The target was the ribosome-associated translation inhibitor RaiA from Saprospiraceae.

Target sequence: MVTTIQSIHFNADEKLINLIEGKLNRLTHYLQDKVLETKVILRLEQVGRIQDKVVEVIINLPGQPVVAKCTRKSFEEALLQVIASLKKQLLRYKEKIQQKHS

Starting binder sequence: GPPRRTIRIDLFRRLPDGETEILNNVFVSASAPEAERLRQAREIVRSARSQDGPISARAARAIFAALRNGESATIDVDQ

Modelled complex:
């Protein structure tokens, strides 16, 4: 289901990659026939002596993409916040495609 | 769910002091059809050029070959 995961200018370990794939595959499971592509971008941002972890997820769907981006002190925390945002957006998408138009 | 295989493309550049600069690492699903993998190879090349400047023709070909063959690769973008 996850099409690509990209880490920008650092090596992401296998455990993080597996976590991302597992969480996002579960998130998109009930819309998997609609999902065209799921793309993940991982970055580090240096802010003074603090290194922030950025997760961005793009889920391409018919009509419009669903995108979330979050910055936290760990990739795991950022991922959880991104998933929370995507879950809300996917629920709204699911309601739109199931509702009748008049 | 079923085991899933990934193709890892690691891009790097050598610095003047002999150190290695880590560029983009991209993980692509090996279960994707060949046409999708080649589309991803094109995107990897485009993204690397946008973020890190020119990459050699040989490096671009190596990215395509790795994704066509479903094999991971570590690629010097200047070689």
């Amino acid at each position: 289901m996850v099409t690509t995961i990209q880490s920008i200018h650092f090596n992401a370990d296998e455990k993080l990659i597996n976590l991302i794939e597992g969480k996002l595959n579960r998130l998109t499971h009930y819309l998997q026939d609609k999902v065209l592509e799921t793309k993940v971008i991982l970055r580090l941002e240096q802010v003074g002596r603090i290194q922030d972890k950025v997760v961005e997820v793009i889920i391409n769907l018919p009509g419009q993409p669903v995108v979330a981006k979050c910055t936290r002190k760990s990739f795991e925390e950022a991922l959880l916040q991104v998933i929370a945002s995507l879950k809300k957006q996917l629920l709204r998408y699911k309601e739109k495609i199931q509702q009748k138009h008049s | 769910g079923p085991p899933r295989r990934t193709i890892r493309i690691d891009l790097f550049r050598r610095l003047p002091d002999g150190e290695t600069e880590i560029l983009n690492n991209v993980f692509v699903s090996a279960s994707a059809p060949e046409a999708e993998r080649l589309r991803q190879a094109r995107e990897i090349v485009r993204s690397a050029r946008s973020q890190d400047g020119p990459i050699s023709a040989r490096a671009a070909r190596a990215i395509f070959a790795a994704l066509r063959n479903g094999e991971s690769a570590t690629i010097d973008v200047d070689q």

All structures and binding outcomes here were computed, and none was tested by experiment.

The first variant, Asn24Gln in the binder's second strand, was predicted to bind more tightly than the starting design. Asn24 had only grazed target residues Gln6 to His9, whereas glutamine, one methylene longer, hydrogen-bonded to target Gln6. The extra reach probably helped, though other contacts shifted too: binder Asn25 gained a hydrogen bond to the backbone of target Ala12, binder Gln51 settled against target Ile8, and binder Arg4 lost its salt bridge to target Glu21. This variant became the parent for further mutations.

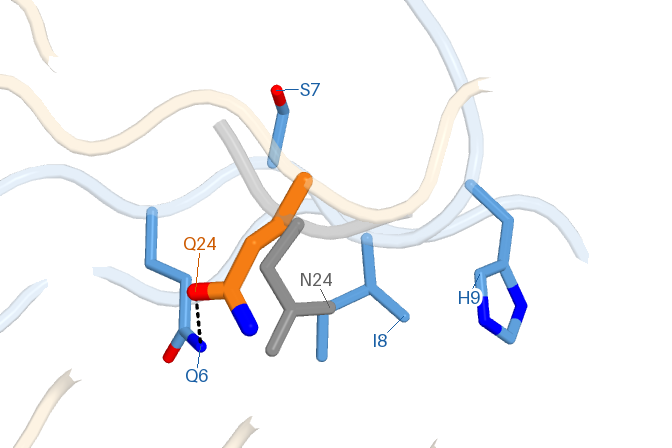
Asn24Gln beside target Gln6, Ser7, Ile8 and His9, with the old side chain in gray, the new one in orange and target residues in blue. In every panel, a dashed line is a polar contact in that particular model; some don't hold up in repeat predictions, and the text doesn't count them.

Ser29Arg, further along the same strand, was expected to reduce affinity. The serine had made only glancing contact with target Thr3, while the arginine lay against it and formed a salt bridge with target Glu21. These added contacts did not explain the decline, and the parent kept Ser29.

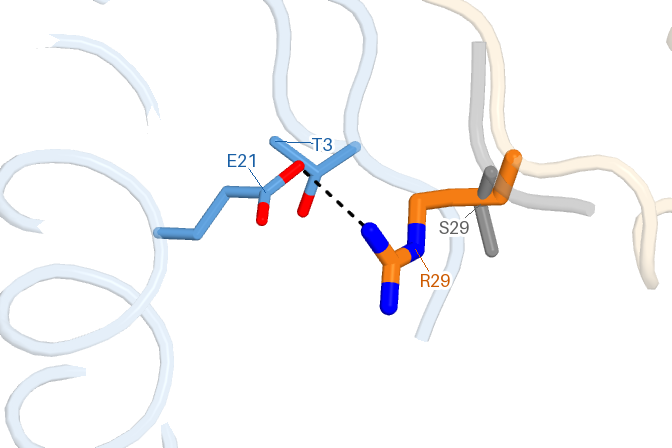
Ser29Arg with target Thr3 and Glu21.

Together, Asn25Tyr and Val28Asp in the second strand had a strongly negative predicted effect. In the parent, binder Asn25 paired with the backbone of target Ser7 and made further hydrogen bonds to target Ser7, Asn11 and Ala12, while binder Val28 rested on target Thr4. The variant could not be placed reliably on the target and was dropped. Either a bulky ring in that polar network or a charge in place of the valine could have been responsible.

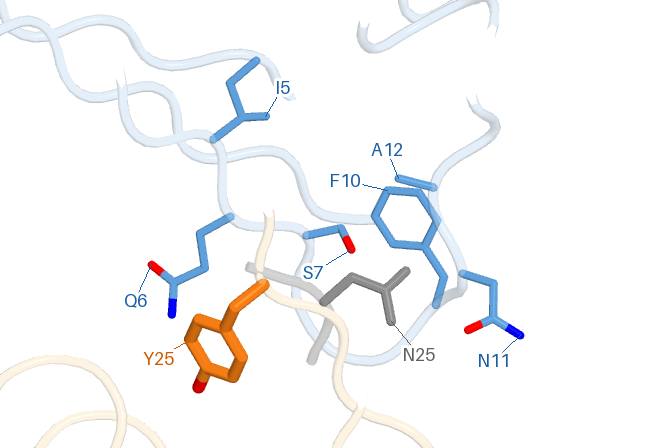
Asn25Tyr, with the variant laid onto the parent's pose, among target Ile5, Gln6, Ser7, Phe10, Asn11 and Ala12.

Gln40Arg, in the binder's first helix, was inferior by the score. Glutamine already lay against target Thr4 and hydrogen-bonded to target Glu37. Arginine contacted both, with a hydrogen bond to Thr4 and a salt bridge to Glu37. The cost of desolvating and ordering a long charged side chain may have outweighed these bonds, and Gln40 stayed.

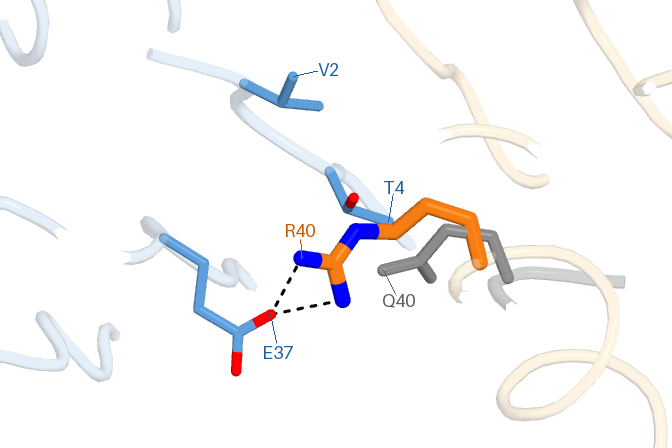
Gln40Arg near target Val2, Thr4 and Glu37.

With Leu23Ser in its second strand, the binder was predicted to bind more weakly. Both residues made the same main-chain hydrogen bond to target His9, so the contacts offered no reason for the difference. The mutation was not kept.

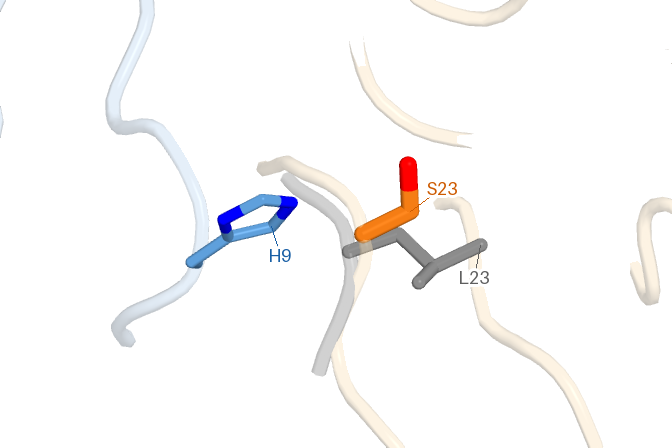
Leu23Ser next to target His9.

Leu23Ala, at the same position, was expected to reduce affinity sharply. Where the parent's leucine had paired with the backbone of target His9, this variant gave no dependable model of the complex and was set aside. Alanine has the same backbone groups, so the leucine side chain may have mattered indirectly, perhaps by supporting the binder's own strand.

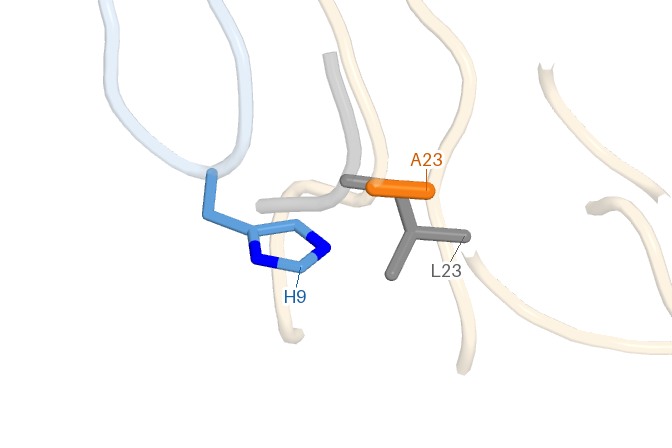
Leu23Ala next to target His9.

A variant combining Ser50Thr in the first helix with Ala65Glu in the second was far inferior by the score. Neither position had a lasting contact with the target before or after. Elsewhere, binder Arg39 lost a salt bridge to target Glu37, and binder Gln51 came away from target Ile8. This suggested a shift in how the helices sat, though it could not be traced to either mutation alone. Both were discarded.

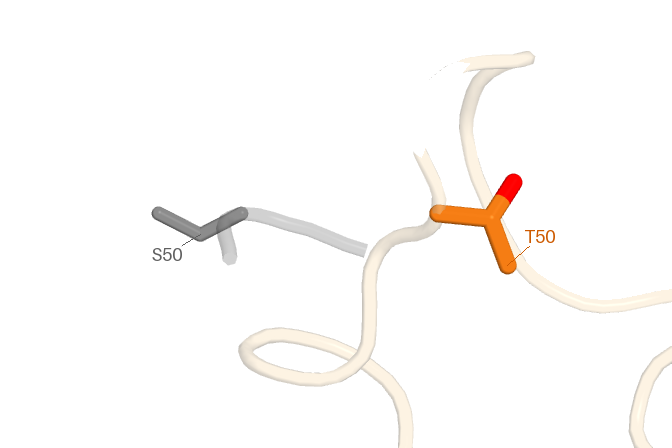
Ser50Thr, with the parent laid onto the variant's pose and no target residue close enough to draw.

The predicted effect of Asn25Glu in the second strand was negative. Glutamate preserved the bonds from the binder's backbone to target Ser7 and leaned on target Asn11, but the side-chain hydrogen bonds to target Ser7, Asn11 and Ala12 disappeared. The site seemed to suit a short amide that can both donate and accept hydrogen bonds, whereas a carboxylate can only accept them. Binder Asn25 was retained.

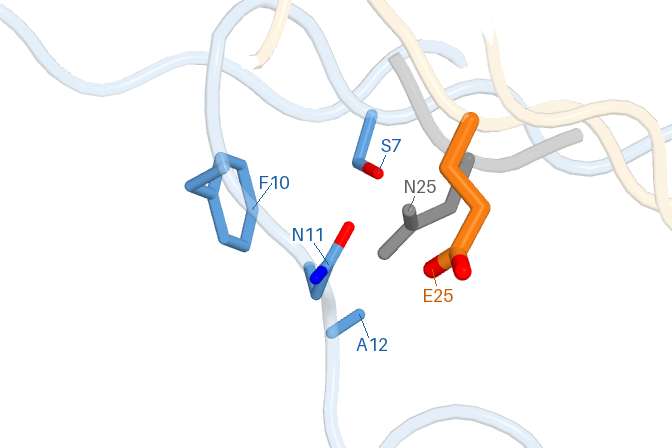
Asn25Glu among target Ser7, Phe10, Asn11 and Ala12.

Ile22Thr, early in the second strand, left predicted affinity about the same. Like isoleucine, threonine sat against target Phe10 and Asn11, and it added a hydrogen bond to Asn11. Both are branched at the beta carbon, which may have let one stand in for the other. The parent kept Ile22.

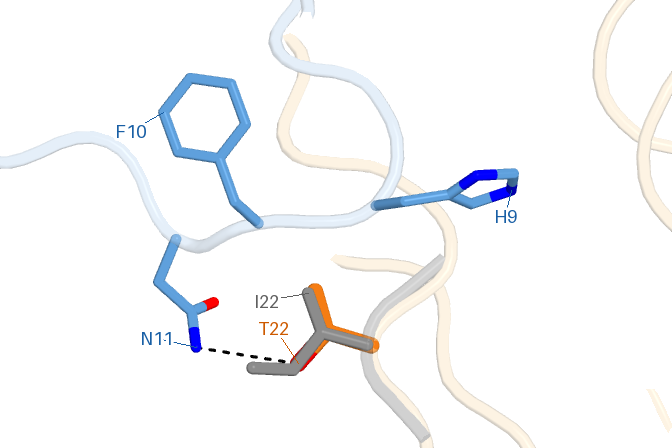
Ile22Thr beside target His9, Phe10 and Asn11.

Pairing Val26Ser in the second strand with Ser47Leu in the first helix had a roughly neutral predicted effect. Binder position 26 exchanged packing against target Gln6 for a hydrogen bond to it. Position 47 gave up its own hydrogen bond to Gln6 and leaned on target Ile8, which lost its contact with binder Gln51. These trades may have cancelled out, and neither mutation was carried forward.

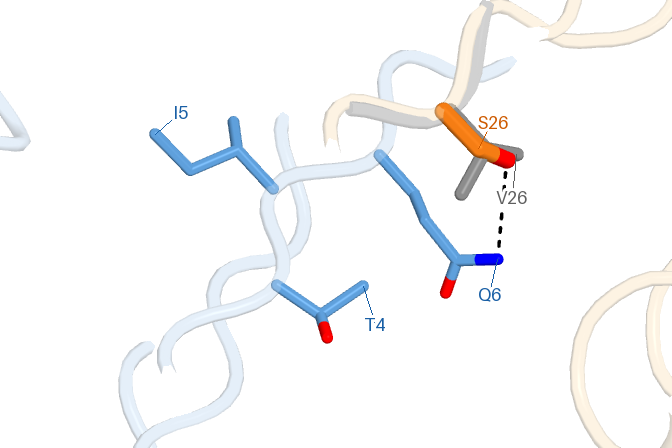
Val26Ser with target Thr4, Ile5 and Gln6.

The Leu23Gly variant was predicted to bind more weakly than the parent. The backbone hydrogen bond to target His9 survived, and binder Ile22 gained contact with that histidine. Leucine, which stayed, favors strand conformations more than serine, alanine or glycine does and might have steadied this segment. The contacts did not explain why alanine fared worst of the three.

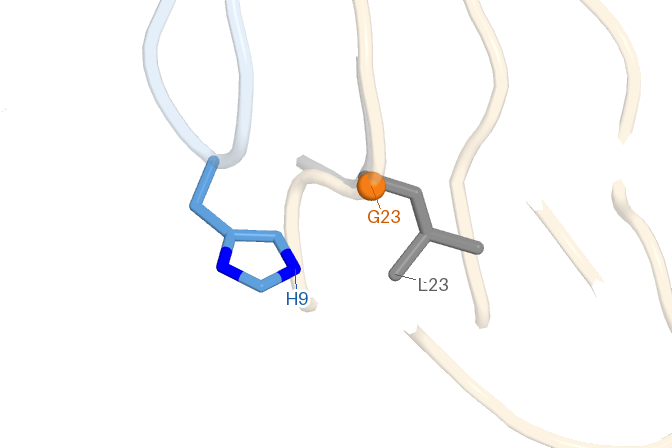
Leu23Gly next to target His9.

Asn25Lys was expected to reduce affinity greatly. No reliable bound arrangement emerged to compare with the asparagine's hydrogen bonds to target Ser7, Asn11 and Ala12, and the variant was dropped. Longer side chains of both charges had now done worse here, which pointed to the size and bonding pattern of asparagine as the likely requirement.

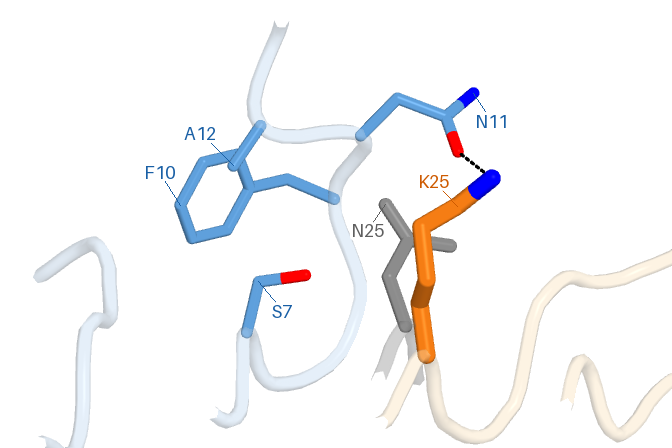
Asn25Lys among target Ser7, Phe10, Asn11 and Ala12.

For Ile22Ala, the predicted effect was strongly negative. The lone methyl group scarcely reached target His9, Phe10 and Asn11, giving up the isoleucine's packing on the latter two, and a new contact between binder Asn25 and target Asn11 did not compensate. Since threonine had been tolerated, this position appeared to need enough bulk to meet target Phe10 more than it needed a purely nonpolar side chain. Ile22 remained.

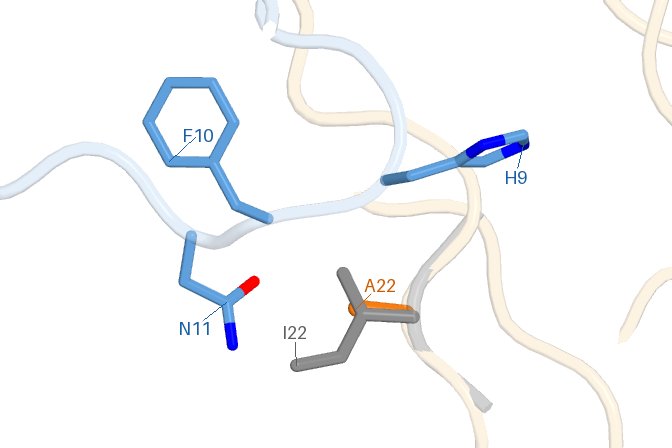
Ile22Ala beside target His9, Phe10 and Asn11.

Asp52His, in the first helix, was inferior to the parent by the score. Aspartate had hydrogen-bonded to target His9, which the new histidine merely brushed. The helix also lost the bond from binder Ser47 to target Gln6 and the contact of binder Gln51 with target Ile8, although binder Ile22 gained a backbone hydrogen bond to target His9 and binder Gln24 met target Ile8. A compact carboxylate was probably the better partner for the target's imidazole, and Asp52 was kept.

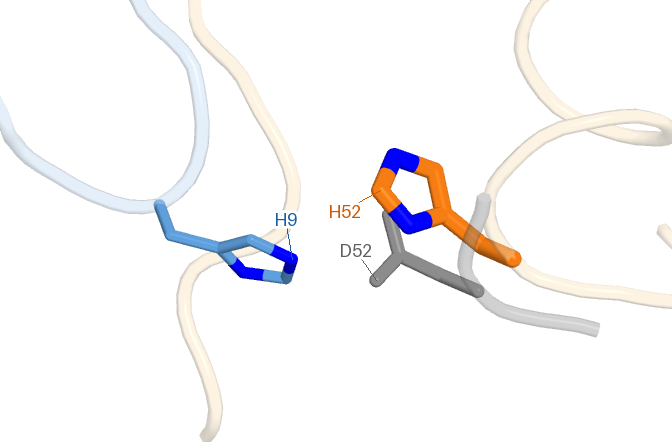
Asp52His near target His9.

Thr6Trp, in the binder's first strand, was expected to enhance affinity. Threonine had hardly reached target Glu21, but the indole spread across target Val2, Ile5, Ile17 and Glu21. It likely helped by covering a largely nonpolar patch between the target's strand and helix, where binder Phe27 also met Ile5 and Ile17. This variant, carrying Trp6 and Gln24, became the parent.

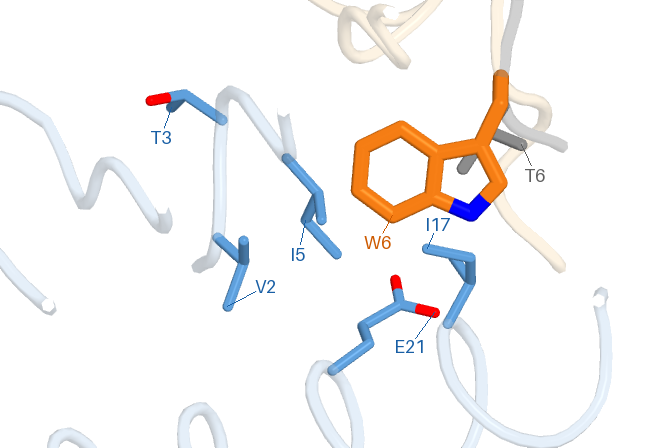
Thr6Trp with target Val2, Thr3, Ile5, Ile17 and Glu21.

Arg4Leu, in the binder's N-terminal loop, was about level with the new parent by the score. The arginine had bonded to target Val2 and Glu21 in the starting design but no longer held a consistent contact, and leucine made none either. There was apparently little to lose or gain here, and the parent was unchanged.

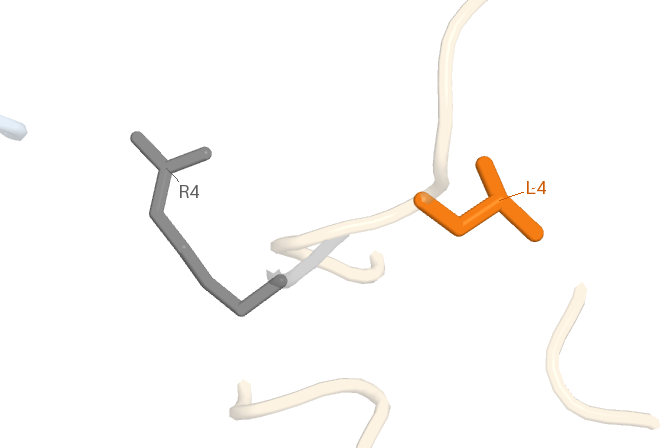
Arg4Leu, with the parent laid onto the variant's pose and no target residue near enough to show.

A variant with Ser29Arg in the second strand and Ala32Leu in the following loop was predicted to bind more tightly. In this parent, Ser29 already lay against target Thr3 and paired with its backbone. Arginine kept both contacts and added packing on target Met1, a hydrogen bond to the backbone of target Val2 and a salt bridge to target Glu21. Leu32 just skimmed target Thr3, where alanine had made no stable contact, and binder Arg5 gained a hydrogen bond to target Asn18. Ser29Arg alone had been unfavorable in the earlier parent, so the difference could have come from Leu32, the Trp6 background or both. The pair was carried into the new parent.

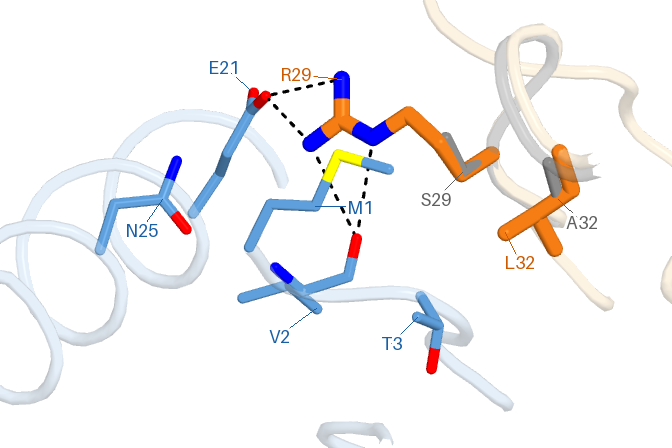
Ser29Arg and Ala32Leu with target Met1, Val2, Thr3, Glu21 and Asn25.

Val26Thr was expected to leave affinity essentially unchanged. In this parent the second-strand valine only grazed target Ile5 and Gln6, while threonine packed against Gln6 and hydrogen-bonded to it. Binder Leu32 came into firmer contact with target Thr3, but binder Ser47 lost its bond to target Gln6. As with Val26Ser and Ser47Leu, Gln6 seemed simply to have swapped partners, and Val26 stayed.

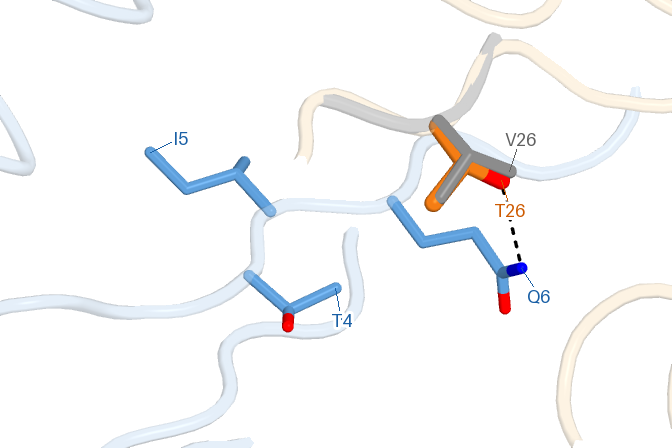
Val26Thr with target Thr4, Ile5 and Gln6.

Arg8Gln, in the first strand, had a negative predicted effect. Arginine had been at the fringe of target Asn11 and Ala12, and glutamine made no persistent contact. Binder Asn25 lost hydrogen bonds to target Ser7 and Ala12, and binder Ile22 lost its packing on target Asn11. New packing by binder Asn25, Val26 and Leu32, on target Asn11, Gln6 and Thr3 respectively, did not make up for this. Arg8 may have helped position its neighbors, and it was retained.

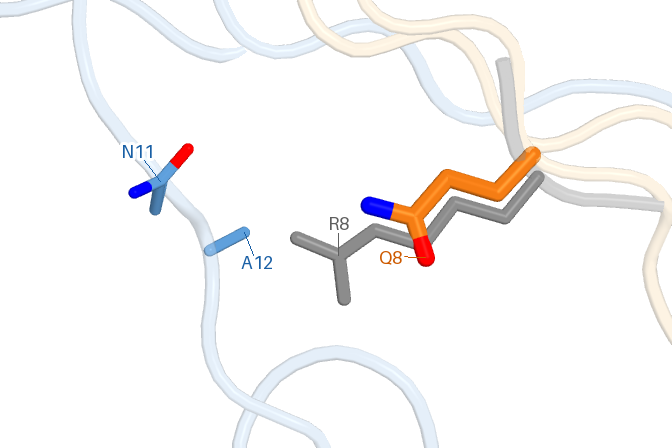
Arg8Gln near target Asn11 and Ala12.

The best design overall carried Thr6Trp, Asn24Gln, Ser29Arg and Ala32Leu. It was predicted to bind far more tightly than the starting design, with a confidently modelled interface.

Final binder sequence: GPPRRWIRIDLFRRLPDGETEILQNVFVRASLPEAERLRQAREIVRSARSQDGPISARAARAIFAALRNGESATIDVDQ

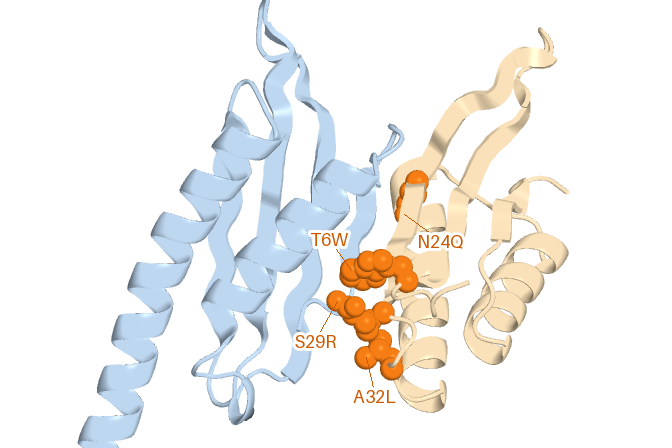
The whole final complex, with the target in pale blue, the binder in pale orange and the side chains that differ from the start as orange spheres.

Against RaiA, the predictions favored a binder strand paired with the target's N-terminal segment, joining the backbones of binder positions 23, 25, 27 and 29 to target His9, Ser7, Ile5 and Thr3. Along that binder strand they preferred isoleucine or threonine at 22 against target Phe10, leucine at 23, glutamine at 24 to reach target Gln6, and asparagine at 25 to bridge target Ser7, Asn11 and Ala12. Aromatic side chains at binder positions 6 and 27 covered target Ile5 and Ile17, and binder Asp52 supplied a partner for target His9. Binder Arg29, which reached target Glu21, was favored only in the company of Trp6 and Leu32.

The predictions argued against alanine at binder position 22, small residues at 23 and longer side chains at 25, and against Arg8Gln, Gln40Arg, Asp52His and the Ser50Thr and Ala65Glu pair. Binder positions 4 and 26 tolerated the changes tried. An added salt bridge or hydrogen bond did not by itself assure higher predicted affinity, and residues with little direct target contact were not always safe to change.